The binder covered a mostly helical surface of a NIPSNAP domain-containing protein from Actinomycetota, together with an adjoining loop and a few strand residues. Small nonpolar side chains lay there among aromatic, polar and charged ones.

The target sequence was: MATVQLRRYELVPDELDAFVAWFPRIVPVREKYGFRVLFAYLDREQNQFVWAVAHDGDFEAALEVYNASPERAAVFADQPKRVAEMHLSYVEPLVG

The starting design, a three-helix minibinder of 63 residues, was: SEEEKEIEEMLQNFLKNQATLTNEFLKEKSGGKPLSGEERAKLAREFVRANKEIFELIQKYYP

The predicted pose of the binder on its target:
Amino acid sequence: MATVQLRRYELVPDELDAFVAWFPRIVPVREKYGFRVLFAYLDREQNQFVWAVAHDGDFEAALEVYNASPERAAVFADQPKRVAEMHLSYVEPLVG
Amino acid sequence: SEEEKEIEEMLQNFLKNQATLTNEFLKEKSGGKPLSGEERAKLAREFVRANKEIFELIQKYYP
């Protein structure tokens, strides 16, 4: 059974376009480390970004390996902070 | 705030150097020996746990 983590970010003012341009670089790294990106939506009115990732095995163990990965480090190495606040939770899928 | 700016600078410096720091940690723990994928994954998790406070801050501000 897959574990699903919902990720909701409030973005730093005026960083929305830069964040959107950068974000696709993280998707293949997540996938390499066993995560599926279920959706990723930009809410321009609220300056928010909402996405979810799933993992079929031990989510926290996979997350630790991903966090230490050189690929992830490379994606973030030249990036300023663009997320002002992050809200993460484990969620249950109801539809789909 | 001044504290938030200092934290951001620390996180950016860590992120810039993370690959090097991880490689140094792995070399130290392995004695320089080649690692299997499983052994590397185990040591990578140890690296995260050894830097737990920094990684918790990274998870707040960097996707």

All structures, and all judgments of whether a mutation helped or hurt binding, were computed rather than measured. Every mutation was in the binder, and each step was built on and compared with the best design so far.

The first step, alanine 41 to phenylalanine with tyrosine 62 to arginine, left the binder predicted to bind far more tightly. On helix 2, Ala41 had touched only target Val65, whereas the larger ring also covered target Ala61 and Ala62, a suitably nonpolar patch. In the binder's tail, Arg62 kept the tyrosine's contacts with target Phe76 and Lys81, added Pro80, and hydrogen-bonded to the Gln79 backbone, while its own backbone bonded to target Arg72. Either mutation could have supplied the gain, and both were carried forward.

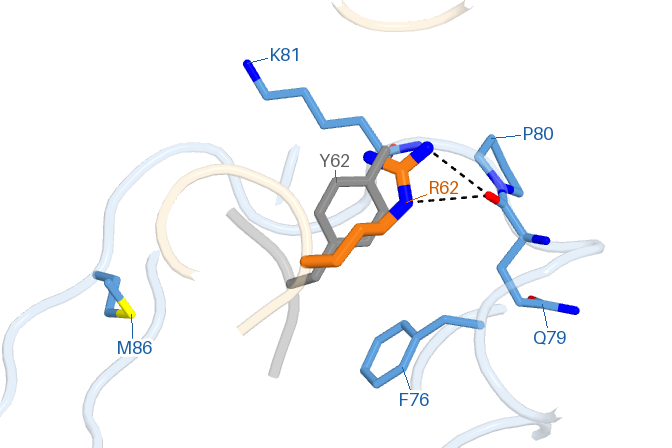
Tyrosine 62 to arginine, with the old side chain gray, the new one orange, and target residues including Phe76, Gln79 and Lys81 blue. Throughout, dashed lines are the polar contacts of just the one model drawn; the text goes by what most predictions agree on, which may be fewer bonds.

In the computational screen, glutamine 18 to leucine was predicted to weaken binding greatly. On helix 1, Gln18 had hydrogen-bonded to the backbone of target Ala68 and rested on Ala73. Leucine touched both alanines but could not make that bond, a loss that may have mattered in this particular design.

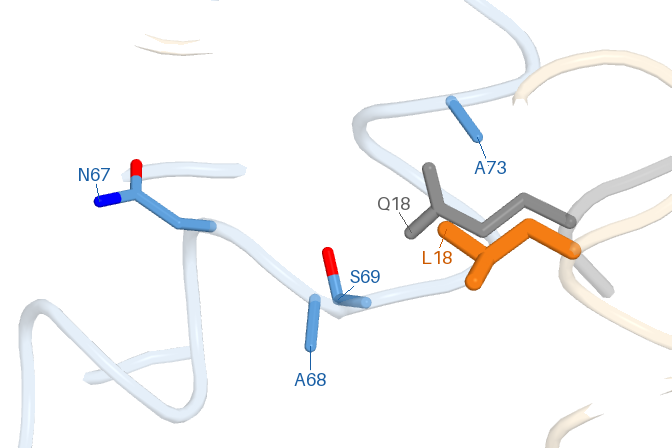
Glutamine 18 to leucine, beside target Ala68 and Ala73.

With glutamine 12 to valine, leucine 15 to valine and arginine 49 to glycine, predicted affinity fell sharply. Previously, Gln12 had grazed target Gln79 and Pro80, Leu15 had lain against target Ala73 and Phe76, and Arg49 had formed a salt bridge with target Glu64. The variant could not be placed reliably, so shorter reach, lost charge and less stable helices remained only possible causes.

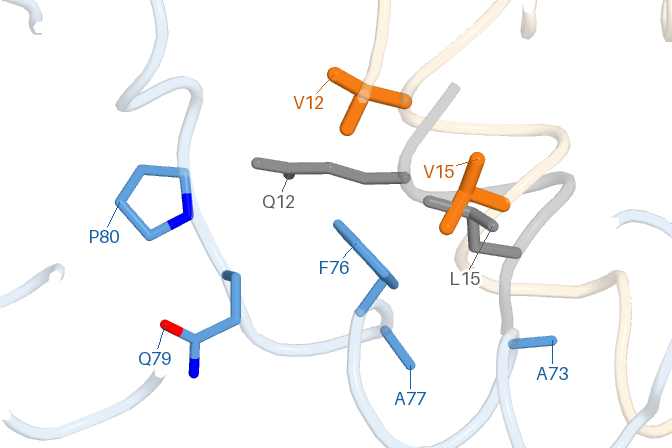
Leucine 15 to valine and glutamine 12 to valine, near target Ala73, Phe76 and Gln79.

Glutamine 18 to leucine, arginine 40 to tyrosine and glutamine 59 to glutamate were together annotated as affinity-reducing in the prediction. Leu18 again lacked the backbone bond, and Tyr40 only brushed the target, where arginine had made no lasting contact. On helix 3, Glu59 lost glutamine's hydrogen bond and packing with target Asn67, plausibly adding to the cost.

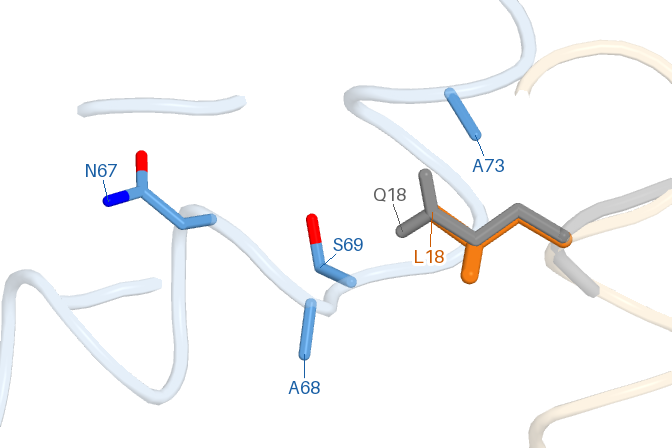
Glutamine 18 to leucine, near target Asn67, Ala68 and Ala73.

Arginine 62 to phenylalanine left the binder binding more tightly, as modelled, and was kept. Phe62 retained the backbone bond to target Arg72 and the contact with Phe76, but gave up target Gln79, Pro80 and Lys81. Binder Glu8 now settled against the latter two and bonded to the Lys81 backbone. The benefit may have come from pairing two aromatic rings, from Glu8 engaging the loop, or both.

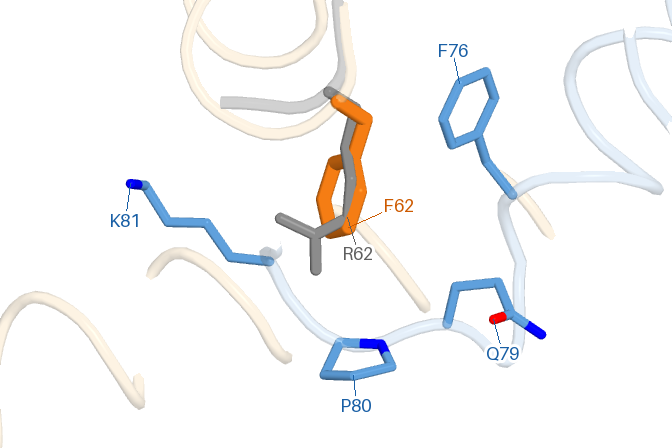
Arginine 62 to phenylalanine, beside target Phe76, Pro80 and Lys81.

The screen predicted that glutamate 8 to asparagine, threonine 22 to isoleucine and arginine 49 to lysine would weaken binding greatly. The shorter Asn8 scarcely reached target Lys81, and Lys49, although still positive, lost the salt bridge to target Glu64. Ile22 sat more firmly on target Ala68 than threonine had, apparently too little to compensate.

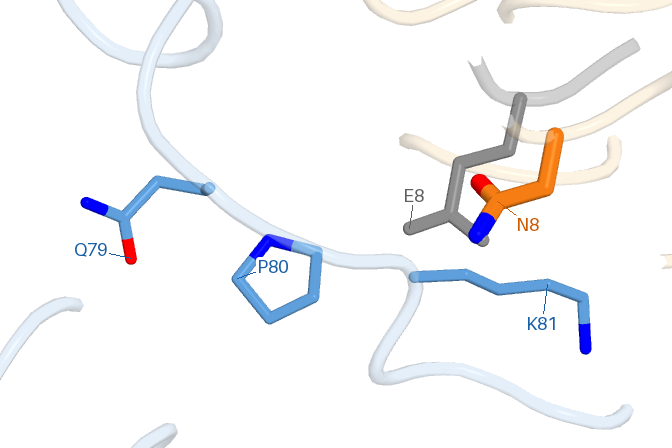
Glutamate 8 to asparagine, near target Gln79, Pro80 and Lys81.

With glutamine 12 to tryptophan and arginine 49 to lysine, computed affinity dropped steeply. In the best design so far, Gln12 bonded to the backbone of target Gln79 and Arg49 paired with target Glu64. A bulky ring and a shorter cation might have disrupted both, but no trustworthy complex emerged to show it.

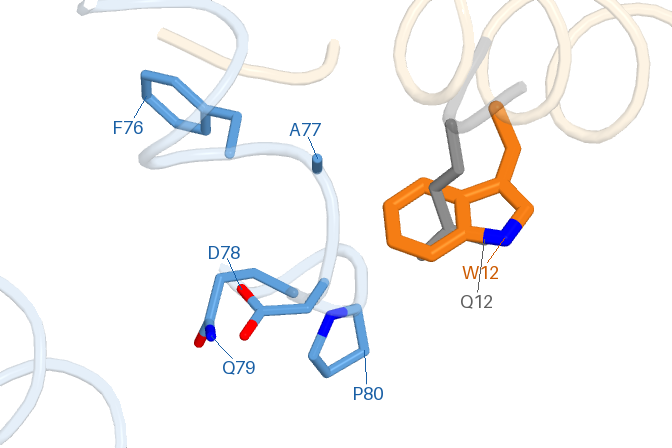
Glutamine 12 to tryptophan, near target Phe76, Asp78 and Gln79.

The predicted annotation for glutamate 38 to lysine was roughly affinity-neutral. Neither side chain on helix 2 touched the target steadily, which probably explained why reversing the charge mattered little, although binder Phe41 lost contact with target Ala62. The mutation was not kept.

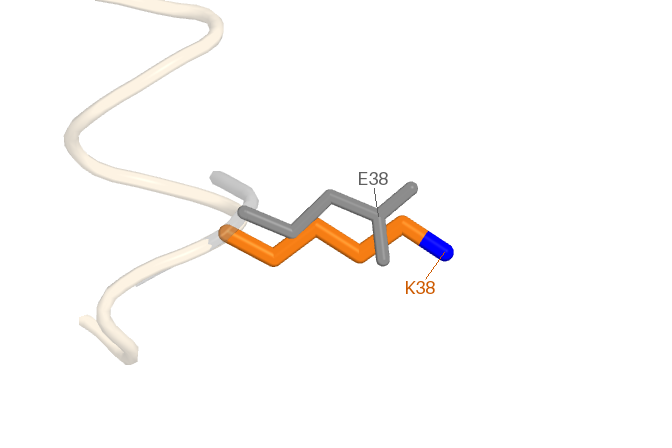
Glutamate 38 to lysine, with no target residue near enough to draw.

Alanine 19 to proline, asparagine 23 to aspartate and alanine 44 to threonine gave a binder expected to hold the target more tightly. Ala19 had only skimmed target Pro70, whereas Pro19 nestled against it, ring to nonpolar ring. Thr44 kept alanine's contact with target Val65, and position 23 stayed off the interface. The proline contact was a plausible but untested source of the gain, and all three mutations were carried forward.

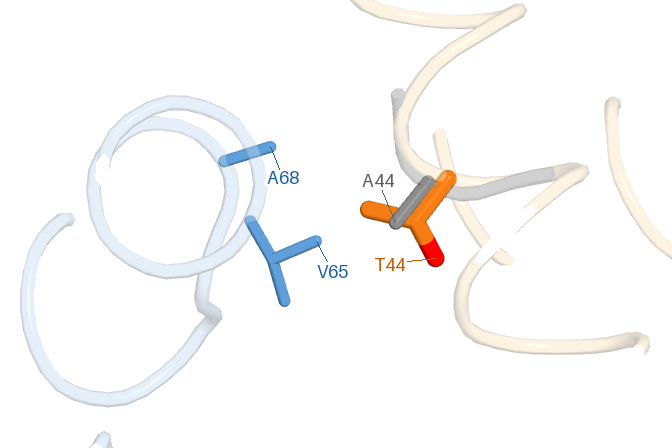
Alanine 44 to threonine, beside target Val65 and Ala68.

In the screen, glutamate 8 to glutamine, phenylalanine 62 to alanine and proline 63 to lysine were predicted to weaken binding severely. Glu8 had held target Pro80 and Lys81, Phe62 had covered target Phe76 and Pro80, and Pro63 had sat among target Tyr9, Val83 and Met86. No dependable arrangement was found, perhaps because the tail had lost a ring and brought a charge to a nonpolar patch.

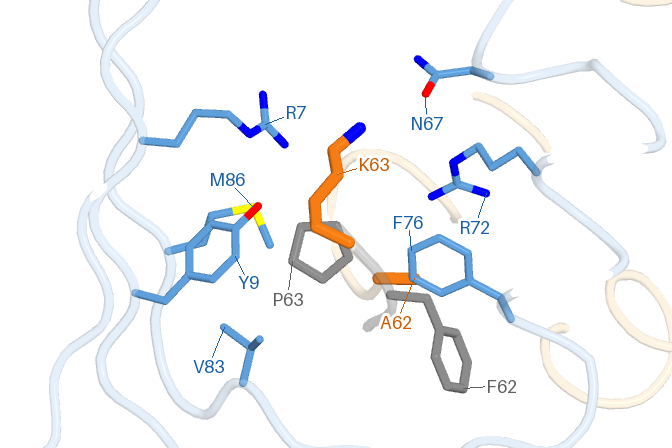
Proline 63 to lysine and phenylalanine 62 to alanine, near target Tyr9, Phe76, Val83 and Met86.

With phenylalanine 62 to isoleucine alone, predicted affinity fell a long way. Isoleucine still touched target Phe76, but lost Pro80 and the backbone bond to Arg72. On helix 1, Glu8 and Gln12 lost their bonds to the target backbone and Leu15 left target Phe76, despite new salt bridges from binder Glu8 and Lys16 to target Lys81 and Asp78, respectively. Hydrophobicity alone seemed insufficient, and the branched side chain may have seated the tail differently.

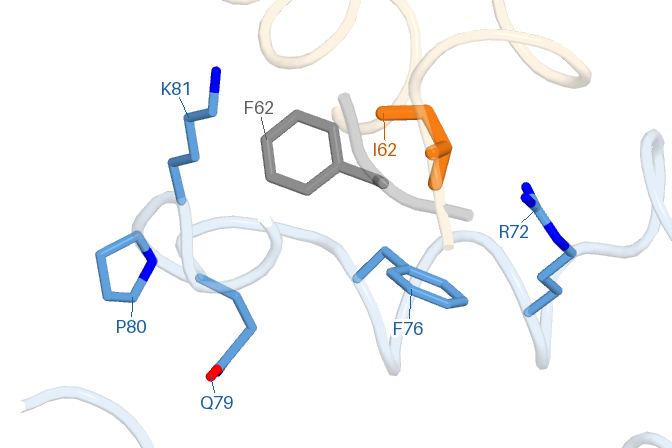
Phenylalanine 62 to isoleucine, beside target Arg72, Phe76 and Pro80.

Glutamine 18 to arginine, phenylalanine 41 to tyrosine and proline 63 to glutamine earned a computed annotation of strongly affinity-reducing. Each put a charged or polar group where the old residue had met nonpolar target side chains: Ala68 and Ala73, the Val65 patch, and the Val83 patch, respectively. That mismatch was only a conjecture, since the variant's placement was uncertain.

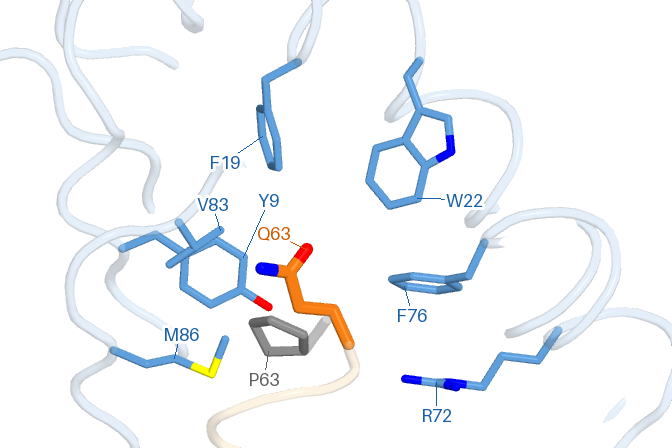
Proline 63 to glutamine, near target Tyr9, Val83 and Met86.

Glutamine 12 to asparagine, arginine 49 to leucine and phenylalanine 55 to lysine left the binder predicted to bind far less tightly. No convincing complex resulted. Asparagine may have been too short to reach the backbone of target Gln79, leucine could not form a salt bridge with target Glu64, and lysine removed the ring resting on target Ala68.

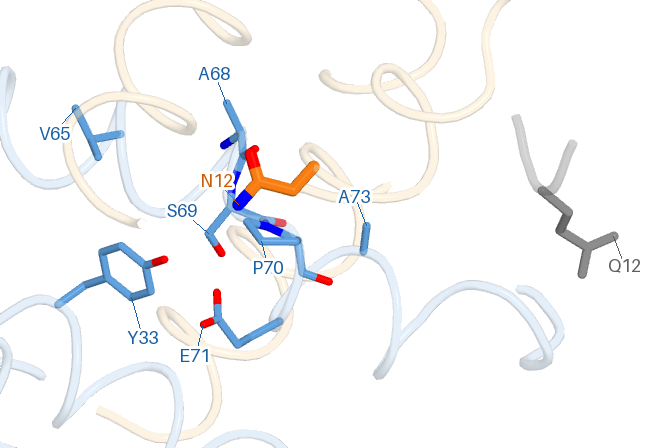
Glutamine 12 to asparagine, with the variant overlaid on the earlier design's pose, near target Ala68, Pro70 and Ala73.

The screen predicted that lysine 52 to arginine would leave binding about unchanged. Neither residue on helix 3 made lasting contact with the target, and the charge was preserved. Binder Gln59 gained packing against target Asn67, but the best design so far stood.

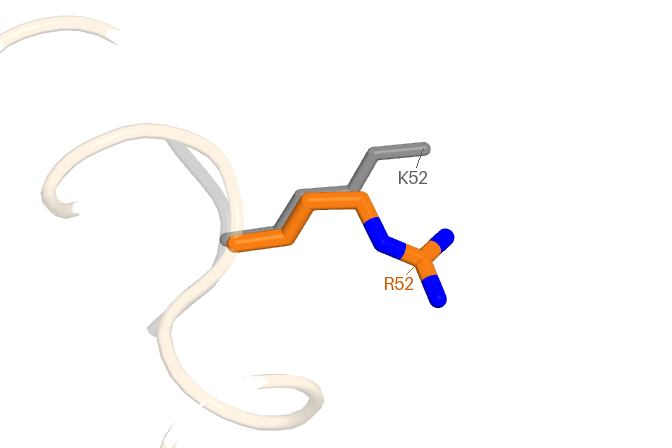
Lysine 52 to arginine, with no target residue near enough to draw.

With glutamine 18 to phenylalanine, glutamine 59 to serine and proline 63 to leucine, modelled affinity declined sharply. The glutamines had hydrogen-bonded to target Ala68 and Asn67, and the proline had fitted against the target's strands. Losing those bonds and loosening the tail could both have contributed, but the new contacts could not be established.

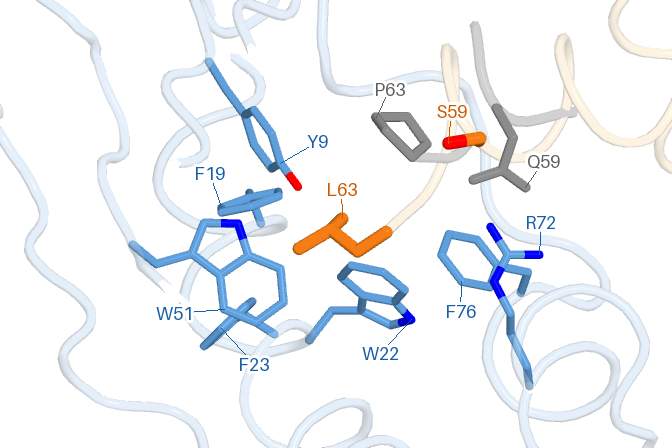
Proline 63 to leucine and glutamine 59 to serine, near target Tyr9, Trp22 and Phe76.

The predicted annotation for glutamate 8 to lysine, phenylalanine 55 to tryptophan and tyrosine 61 to methionine was strongly affinity-reducing. Glu8 and Tyr61 had both leaned on target Lys81, which another lysine might repel, and tryptophan might have crowded phenylalanine's place on target Ala68. Without a reliable structure, these remained guesses.

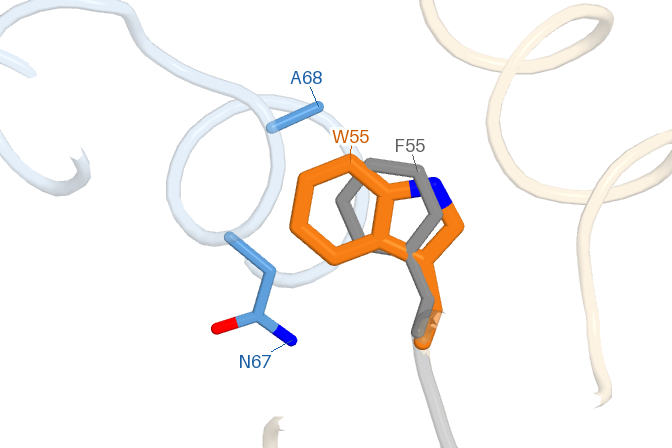
Phenylalanine 55 to tryptophan, beside target Asn67 and Ala68.

Isoleucine 7 to threonine, glutamine 18 to leucine and isoleucine 58 to valine left the binder with tighter predicted binding, and all were kept. Position 7 stayed off the interface, and position 58 still only grazed target Arg72. Leu18 touched target Ala68 and Ala73 without glutamine's hydrogen bond, just as when it had fared badly, while binder Gln59 gained packing on target Asn67. The contacts did not explain the reversal, which may have reflected the accompanying mutations or those adopted in between.

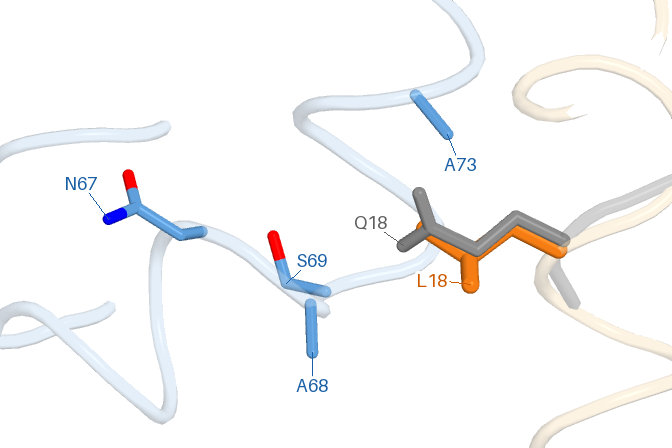
Glutamine 18 to leucine, beside target Asn67, Ala68 and Ala73.

That step gave the best design overall, predicted to bind far more tightly than the start and with a confidently modelled interface: SEEEKETEEMLQNFLKNLPTLTDEFLKEKSGGKPLSGEERFKLTREFVRANKEIFELVQKYFP

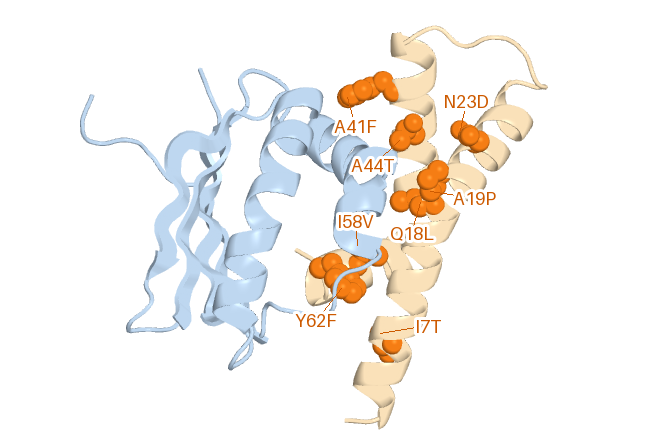
The whole final complex, with the target pale blue, the binder pale orange, and side chains that differ from the start as orange spheres.

Against this target, the predictions favored nonpolar contacts bordered by well-placed polar ones. The clearest preference was for phenylalanine at binder position 62, against target Phe76, over arginine or isoleucine. The favored design also put Pro63 on the target's strands, Phe41 over target Ala61 and Val65, Pro19 on target Pro70, and Leu15 and Phe55 on the alanine-rich helical surface, although none of these was tested alone. Its polar anchors were Glu8 and Gln12, reaching the target's loop backbone, Arg45 and Arg49, pairing with target Glu64, and Gln59, bonding to target Asn67. Whether position 18 favored glutamine or leucine depended on the rest of the binder, and the swaps at 38 and 52 mattered little. The predictions argued against replacing Glu8, Gln12, Arg49, Phe55 or Pro63, since every step that did so fared far worse, though always alongside other mutations.